# Nanobody mutations at a mixed nonpolar and charged surface of a glycosyltransferase

This site on a glycosyltransferase family 2 protein from an unclassified Mesorhizobium posed a problem of mixed chemistry. Nonpolar strand side chains lay among arginines, glutamates and exposed loop backbone, so a binder had to cover a greasy patch while accommodating its polar surroundings. All structures were predicted, and the binding outcomes were computed from their interfaces rather than measured.

Target sequence: MTEASVVICADTLDRWDDLNAAIASVRRQTCPAREIILVVDNDEALLERARREIEGVFVTPNTNVRGLCGGRTTGAGLASAPVVAFLDDDAIADERWLDELLMPYAHPRVLGVGGRLEPLRRKPRPWWFLC

Starting nanobody (VHH): QVQLQESGGGLVQAGDSLRLSCAASGRTSLIIAMGWFRQAPGKEREFVAGIFGPGDITHYADFVKGRFTISRDNVKNTVYLQMNSLKPEDTAVYYCAARLRYSEDFDESEFSYWGQGTQVTVSS

Co-folded model of the target and the binder:
């Protein structure tokens, strides 16, 4: 079951360990993600390190407006799955996160300190929803 | 650990078509790109075609000139090389390869996992 692409936006090496923990939490999902896309916003050192060291993640620079809104837009534009799930670079997803988000009418579940969980959609949505 | 198994090679005549398959097993969720390389007798191994990233982004060596098409079956973790209009110069062992990290090029040093190869022979 690979109906979701996961987009993580990051803008600092200061959260490198948090970022890797966030990625690991996506890999532990009971419902596997189709792909993990890491969008790096305006940090060349982070971009280069992530590309060199992180396996199994498509790493791309933000090609839209600087900031979270632009980064999520970049990631969503690359996603190949019908559903796009967003995870903050300092959040830990519950192992059933994607499974529950893909249920009709399910609400997102927040797991972890300081993390954020964004609603999923199977249809195109207006740009403000990405912000 | 990733394991790759090629199939579909054989002996054909110039102008014929062949379809090569490469099935991946093991930790396939970590694969970011797969590709085909070939090695003719007495020559160095050379890139043929690659596929990577979201949206199945494809790259081809210049000598392909639209004759070969790479594609991927995401459910089966299998990559295909459709080879049309084969020439005697295409005679080689064809290798499937996979890598786990992003790279902007398809140099063979960027690929960590390799199949055993499948022979393609094109007679005139």
């Amino acid at each position: 079951m690979t109906e979701a692409s996961v987009v993580i936006c990051a803008d600092t090496l200061d959260r490198w360990d948090d970022l890797n923990a966030a990625i690991a939490s996506v890999r532990r999902q009971t419902c596997p993600a189709r792909e993990i896309i890491l969008v790096v916003d305006n940090d060349e050192a982070l971009l280069e390190r992530a590309r060199r060291e992180i396996e199994g993640v498509f790493v791309t620079p933000n090609t839209n407006v600087r900031g979270l809104c632009g980064g999520r837009t970049t990631g969503a534009g690359l996603a190949s799955a019908p559903v796009v799930a967003f995870l903050d670079d300092d959040a830990i997803a519950d192992e059933r996160w994607l499974d529950e988000l893909l249920m009709p009418y399910a609400h997102p579940r927040v797991l972890g300190v300081g993390g954020r969980l964004e609603p999923l959609r199977r249809k195109p949505r207006p740009w403000w929803f990405l912000c | 650990q990733v394991q790759l198994q090629e199939s579909g090679g054989g002996l054909v005549q110039a102008g014929d078509s062949l379809r090569l398959s490469c099935a991946a097993s093991g930790r396939t969720s970590l694969i970011i790109a797969m590709g085909w390389f070939r090695q003719a007798p007495g020559k160095e191994r050379e890139f043929v075609a690659g596929i990577f990233g979201p949206g199945d982004i494809t790259h081809y060596a210049d000598f392909v000139k639209g004759r070969f098409t790479i594609s991927r079956d995401n459910v089966k973790n299998t990559v295909y090389l459709q080879m049309n209009s084969l020439k005697p110069e295409d005679t080689a062992v064809y290798y499937c390869a996979a890598r786990l990290r992003y790279s902007e090029d398809f140099d063979e040093s960027e690929f960590s996992y390799w199949g055993q190869g499948t022979q393609v022979t094109v007679s005139s």

Numbering ran sequentially along each chain, not by an antibody scheme. Initially, binder I32 in CDR1, F52 and P54 in CDR2, and Y102 in CDR3 surrounded target F58, while binder R101 formed a salt bridge with target E55. Each round mutated the best design so far, termed the reference, and was compared with it.

## CDR1 and CDR2 around target F58

In round 1, I to Y at position 32 with G to A at position 53 greatly weakened predicted binding. Binder I32 had rested against target V57 and F58, with G53 grazing the latter, but the variant could not be placed reliably. Added bulk may have crowded this patch, although neither mutation was tested alone.

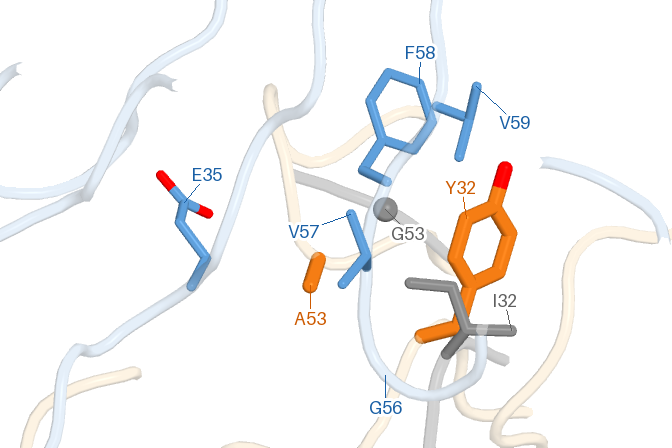
I to Y at position 32 and G to A at position 53, with old side chains gray, new ones orange, and target E35 and G56 to V59 blue. Here and below, any dashes link polar atoms that lie close in one sampled model; the text goes by what most predictions agree on, which may be fewer bonds.

In round 2, the variant with P to A at position 54 looked like a better binder in the prediction and became the reference. Proline had touched target E35, I37 and F58, whereas alanine kept only F58. Neighbouring binder G55 gained a backbone hydrogen bond with target L78, suggesting that removing the proline ring let CDR2 settle differently.

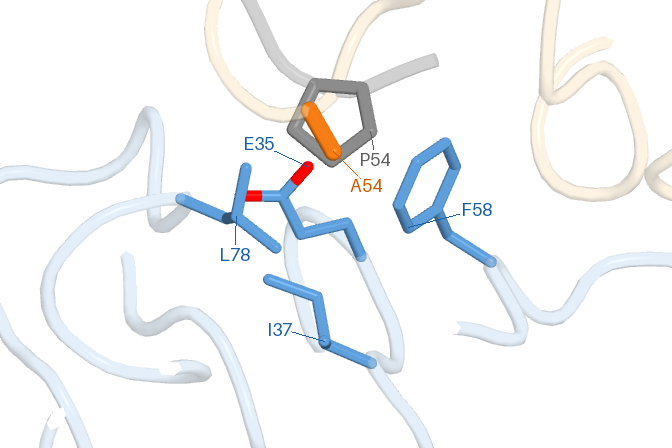
P to A at position 54, with target E35, I37, F58 and L78.

The round 3 variant, with I to T at position 32 and E to L at position 104, was predicted to be a far weaker binder than the reference. Binder I32 had covered target G56 and V57, and E104 in CDR3 had paired with target R51. No dependable complex emerged, so the costs of adding a hydroxyl and removing a charge remained unresolved.

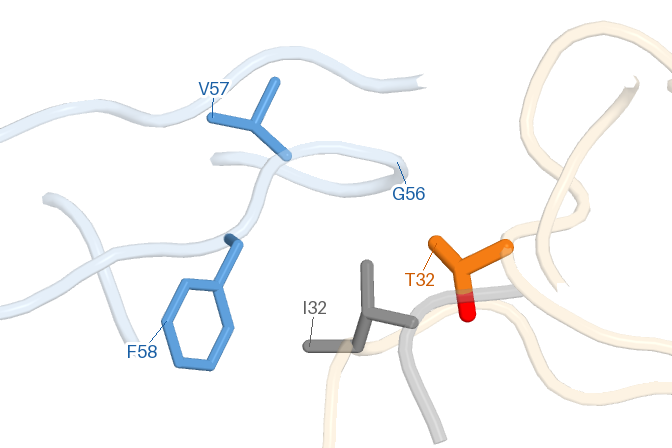
I to T at position 32, with target G56, V57 and F58.

With S to M at position 29 and F to Y at position 52 in round 4, predicted affinity increased, and both mutations were kept. In CDR1, M29 brushed target R27 and G56, where serine had brushed only G56. Binder Y52 lay against target F58 as phenylalanine had, and binder E104 lost its salt bridge to target R51. These contacts did not readily explain the gain.

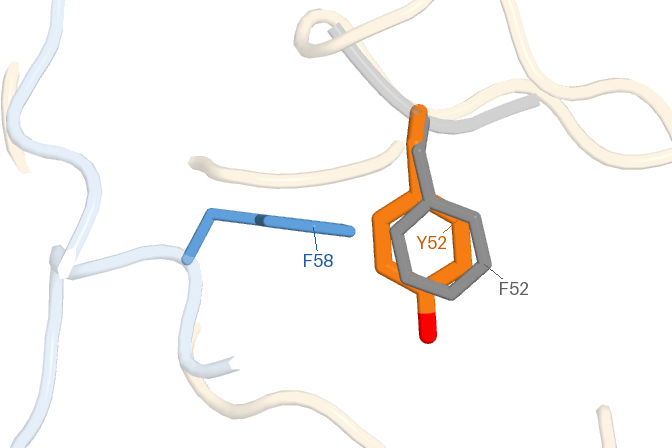
F to Y at position 52, with target F58.

## CDR3 along target R51 to G56

Round 5 combined I to T at position 32, L to N at position 100, R to K at position 101 and E to W at position 104. Placed in the reference, they shifted predicted binding very unfavorably, and no reliable pose remained. Previously, binder I32 had covered target G56 to F58, binder L100 had shared a backbone hydrogen bond with target G56, and binder R101 had engaged target R52, I54 and E55. Binder E104 had lacked a steady partner. Threonine at position 32, shared with round 3, was a plausible but unproven cause.

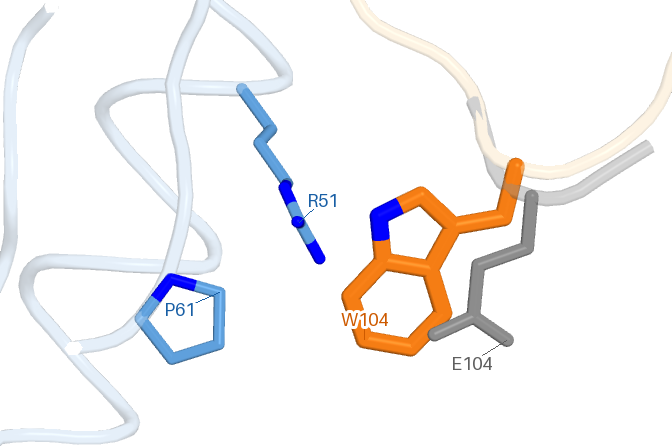
E to W at position 104, with the variant laid onto the earlier pose beside target R51 and P61.

## The CDR2 turn and its neighbours

In round 6, Y to N at position 52 with G to Y at position 53 gave a large predicted affinity loss. The variant, which could not be docked with confidence, lacked the ring that had met target F58. It also carried a bulky ring where glycine had skimmed target E35 and S80, and either change could have disrupted the fit.

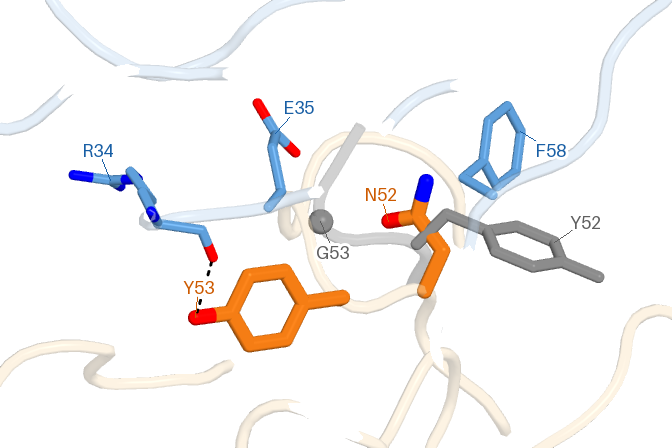
G to Y at position 53 and Y to N at position 52, with target R34, E35 and F58.

In round 7, M to S at position 29, A to V at position 33, A to P at position 54 and L to A at position 100 together sharply weakened modelled binding. Proline touched more target residues than alanine had, but the hydrogen bond from binder G55 to target L78 disappeared, mirroring round 2. Binder L30 also left target G56. Binder A100 preserved leucine's contacts, S29 barely reached the target and V33 had no steady partner, making proline the leading suspect.

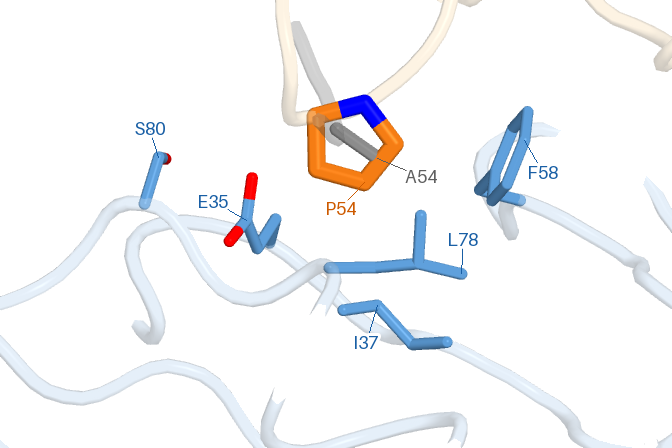
A to P at position 54, with target E35, I37, F58, L78 and S80.

In round 8, the variant with G to N at position 53 looked like a worse binder than the reference in the model. Like glycine, asparagine only skimmed target E35 and S80, while binder A54 lost contact with target I37. The amide apparently disturbed the turn without earning an interaction of its own.

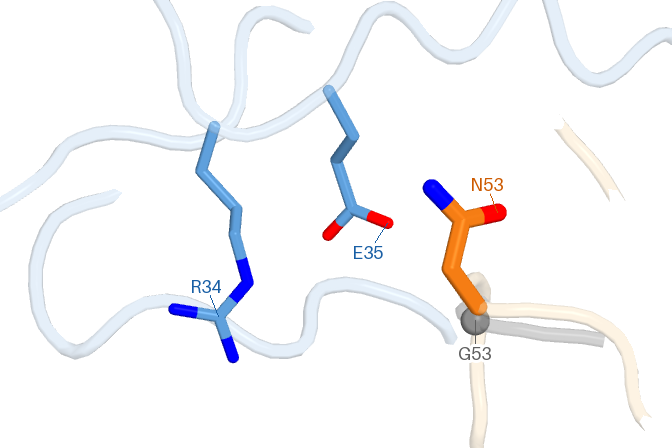
G to N at position 53, with target R34 and E35.

The round 9 variant, G to L at position 55, was computed to be a much weaker binder. Leucine lay against target F58, and glycine's backbone hydrogen bond with target L78 was lost. Binder A54 exchanged target I37 and F58 for E35. New polar links from binder L30 and E104 to target G56 and R51, respectively, seemed insufficient to offset the rearranged turn.

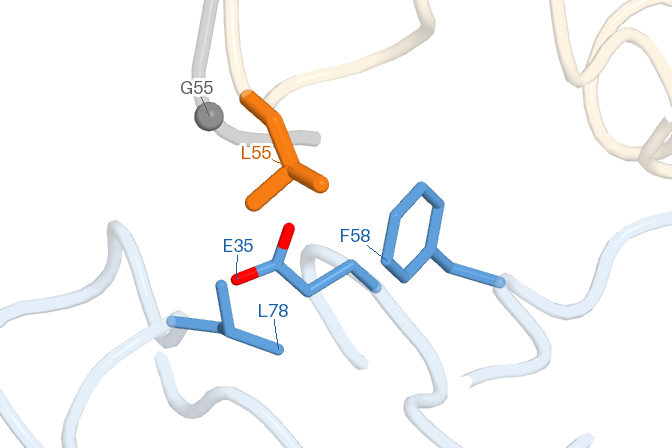
G to L at position 55, with the old binder laid onto the new pose beside target E35, F58 and L78.

## CDR1 and the interface rim

Round 10 introduced M to R at position 29, Y to K at position 52, G to K at position 53 and F to W at position 106, and predicted affinity decreased steeply. Where methionine had made only glancing contact, binder R29 formed a salt bridge with target E3 and engaged P32 and the A33 backbone. Binder K53 hydrogen-bonded to the target R34 backbone, binder K52 stayed on target F58, and W106 in CDR3 had no steady partner. The added contacts did not explain the loss, though replacing an aromatic ring with a charge beside target F58 may have contributed.

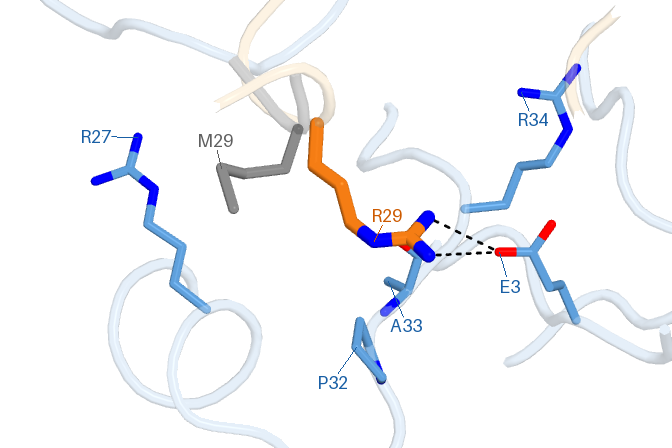
M to R at position 29, with target E3, R27, P32, A33 and R34.

In round 11, I to L at position 32, when placed in the reference, shifted computed binding strongly for the worse. Leucine met the same target residues, G56, V57 and F58, but binder L30 lost its packing against target G56. Because the two side chains are isomers, the result pointed to a need for isoleucine's shape as well as its nonpolar character.

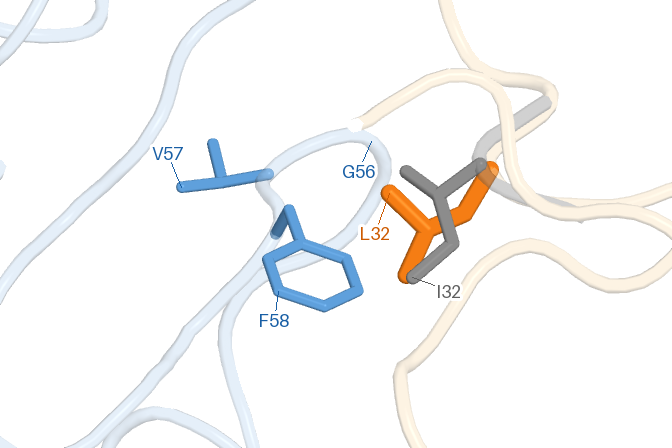
I to L at position 32, with target G56, V57 and F58.

In round 12, D to S at position 105 gave a predicted affinity gain and was carried forward. Neither residue at this CDR3 position touched the target consistently, so contacts offered no explanation. An indirect effect on loop shape or overall charge was possible.

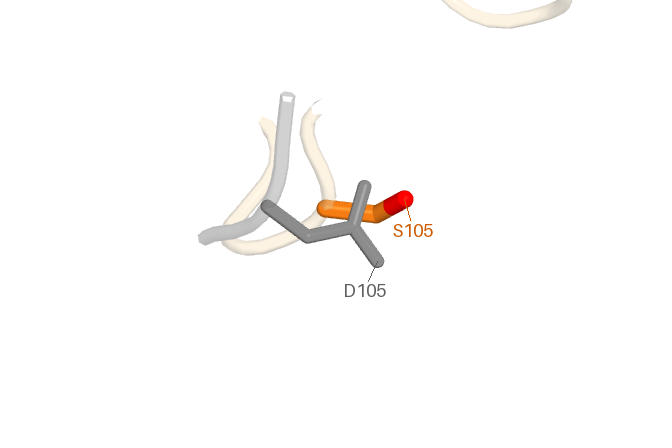
D to S at position 105, with no target residue near enough to draw.

In round 13, L to I at position 30, Y to F at position 52, G to S at position 55 and L to F at position 100 greatly weakened predicted binding. In the reference, binder L30 and L100 had met target G56, while binder Y52 and G55 had engaged target F58 and L78, respectively. With all three loops altered and no trustworthy pose, no single cause could be assigned.

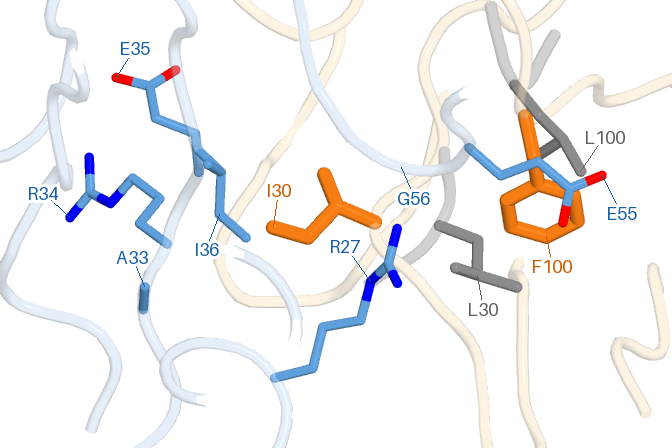
L to I at position 30 and L to F at position 100, with target R27, A33 to I36, E55 and G56.

In round 14, the variant with M to T at position 34 and R to M at position 99 looked neither better nor worse in predicted binding, and the reference stood. Neither position, in CDR1 and CDR3 respectively, made steady target contact before or after. Binder E104 regained its salt bridge with target R51 while binder I32 left target F58, changes that may have cancelled.

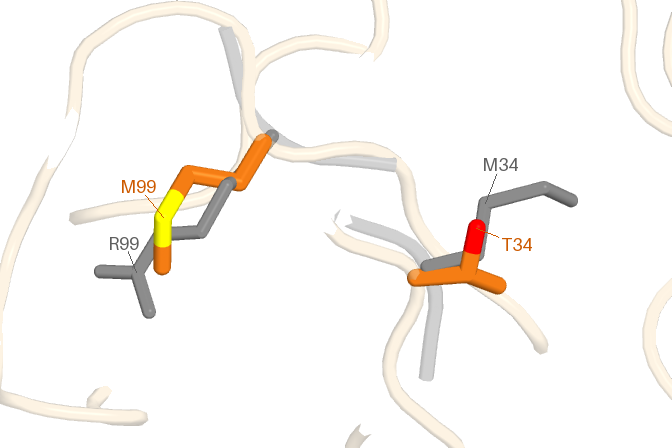
M to T at position 34 and R to M at position 99, with no target residue near enough to draw.

The round 15 variant carried M to R at position 29, I to V at position 32, M to T at position 34 and G to K at position 53, and was predicted to be a far weaker binder. Binder R29 reached target P32, while binder K53 made only glancing contacts and T34 no steady ones. Valine retained target G56 and V57 but lost F58, consistent with a preference for isoleucine, although that mutation was not isolated.

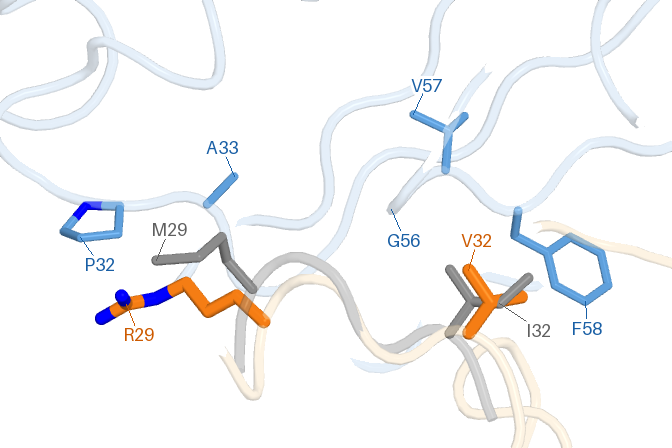
I to V at position 32 and M to R at position 29, with target P32, A33 and G56 to F58.

## CDR2 between target R34 and L78

Round 16 combined M to T at position 34, G to K at position 53, D to G at position 56 and R to M at position 99. Predicted affinity increased, and all four entered the reference. Where glycine had barely reached the target, K53 hydrogen-bonded to the target R34 backbone and lay along E35, whose charge suited lysine. Binder M29 settled against target R27 and A33, and binder E104 again paired with target R51. The other mutated positions made no steady contact. The parity in round 14 pointed toward binder K53 or G56, but lysine had also appeared in two poor variants, so any benefit probably depended on context.

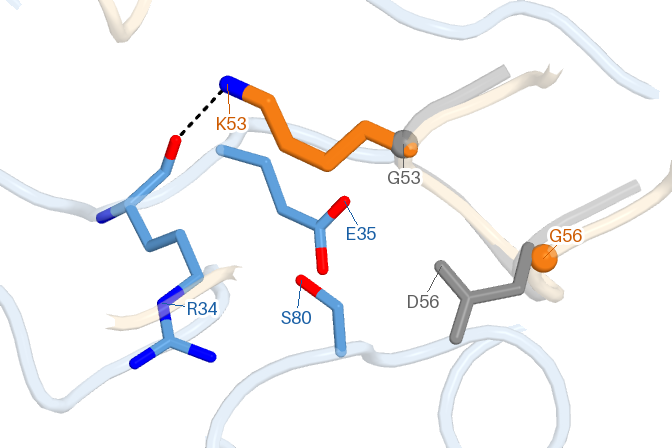
G to K at position 53 and D to G at position 56, with target R34, E35 and S80.

In round 17, Y to W at position 52 and G to Y at position 55, placed in the reference, shifted predicted binding unfavorably. Tryptophan still met target F58, and binder Y55 kept the backbone hydrogen bond to target L78 while adding packing there. However, binder I32 lost target F58 and binder A54 lost target I37, suggesting that the larger rings displaced their neighbours.

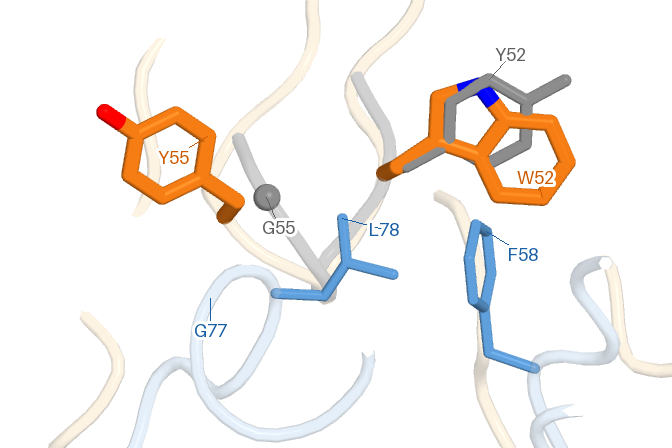
G to Y at position 55 and Y to W at position 52, with target F58, G77 and L78.

In round 18, M to S at position 29, A to P at position 54, G to D at position 56 and S to D at position 105 gave a large predicted affinity loss. Serine gave up methionine's packing on target R27 and A33, proline added contacts with target E35 and L78, and neither aspartate found a steady partner. These reversions undid parts of each earlier gain, so their individual costs were unclear.

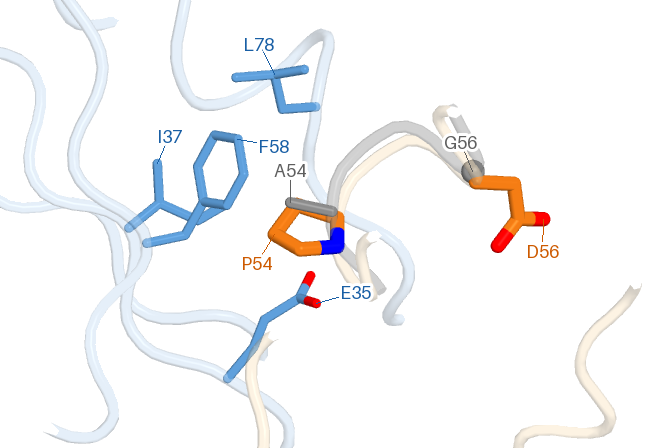
A to P at position 54 and G to D at position 56, with target E35, I37, F58 and L78.

## The interface as a whole

The best design was that of round 16, which had a confidently modelled interface and far better predicted binding than the start. Its new residues were M29, T34, Y52, K53, A54, G56, M99 and S105.

Final sequence: QVQLQESGGGLVQAGDSLRLSCAASGRTMLIIATGWFRQAPGKEREFVAGIYKAGGITHYADFVKGRFTISRDNVKNTVYLQMNSLKPEDTAVYYCAAMLRYSESFDESEFSYWGQGTQVTVSS

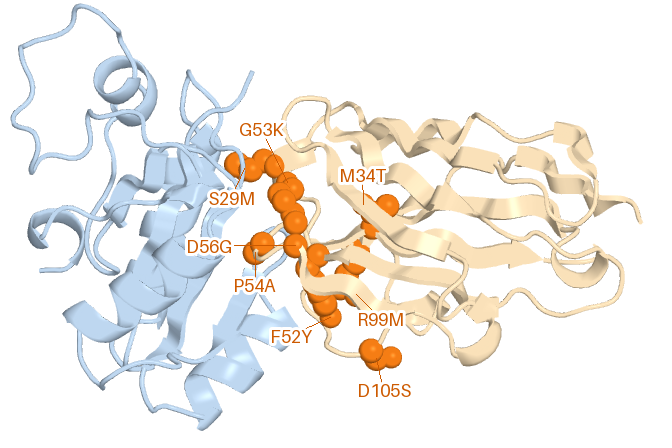
The whole final complex, with the target pale blue, the binder pale orange and side chains differing from the start as orange spheres.

The predictions favored a binder that enclosed target F58 with isoleucine at position 32, alanine at 54 and tyrosines at 52 and 102. They also favored glycine at 55, its backbone bonded to target L78. At the rim, the preferred combination included methionine at 29, lysine at 53 beside target E35, and serine rather than aspartate at 105. Binder L100 supplied a backbone hydrogen bond to target G56, and binder R101 and E104 complemented target E55 and R51, although positions 100 to 104 were never tested singly.

The predictions disfavored every variant that replaced binder I32, restored proline at 54, added a side chain at 55 or removed the aromatic ring at 52. Extra contacts alone did not ensure better predicted binding, which appeared to depend more on preserving the fit around target F58 and the backbone hydrogen bonds beside it.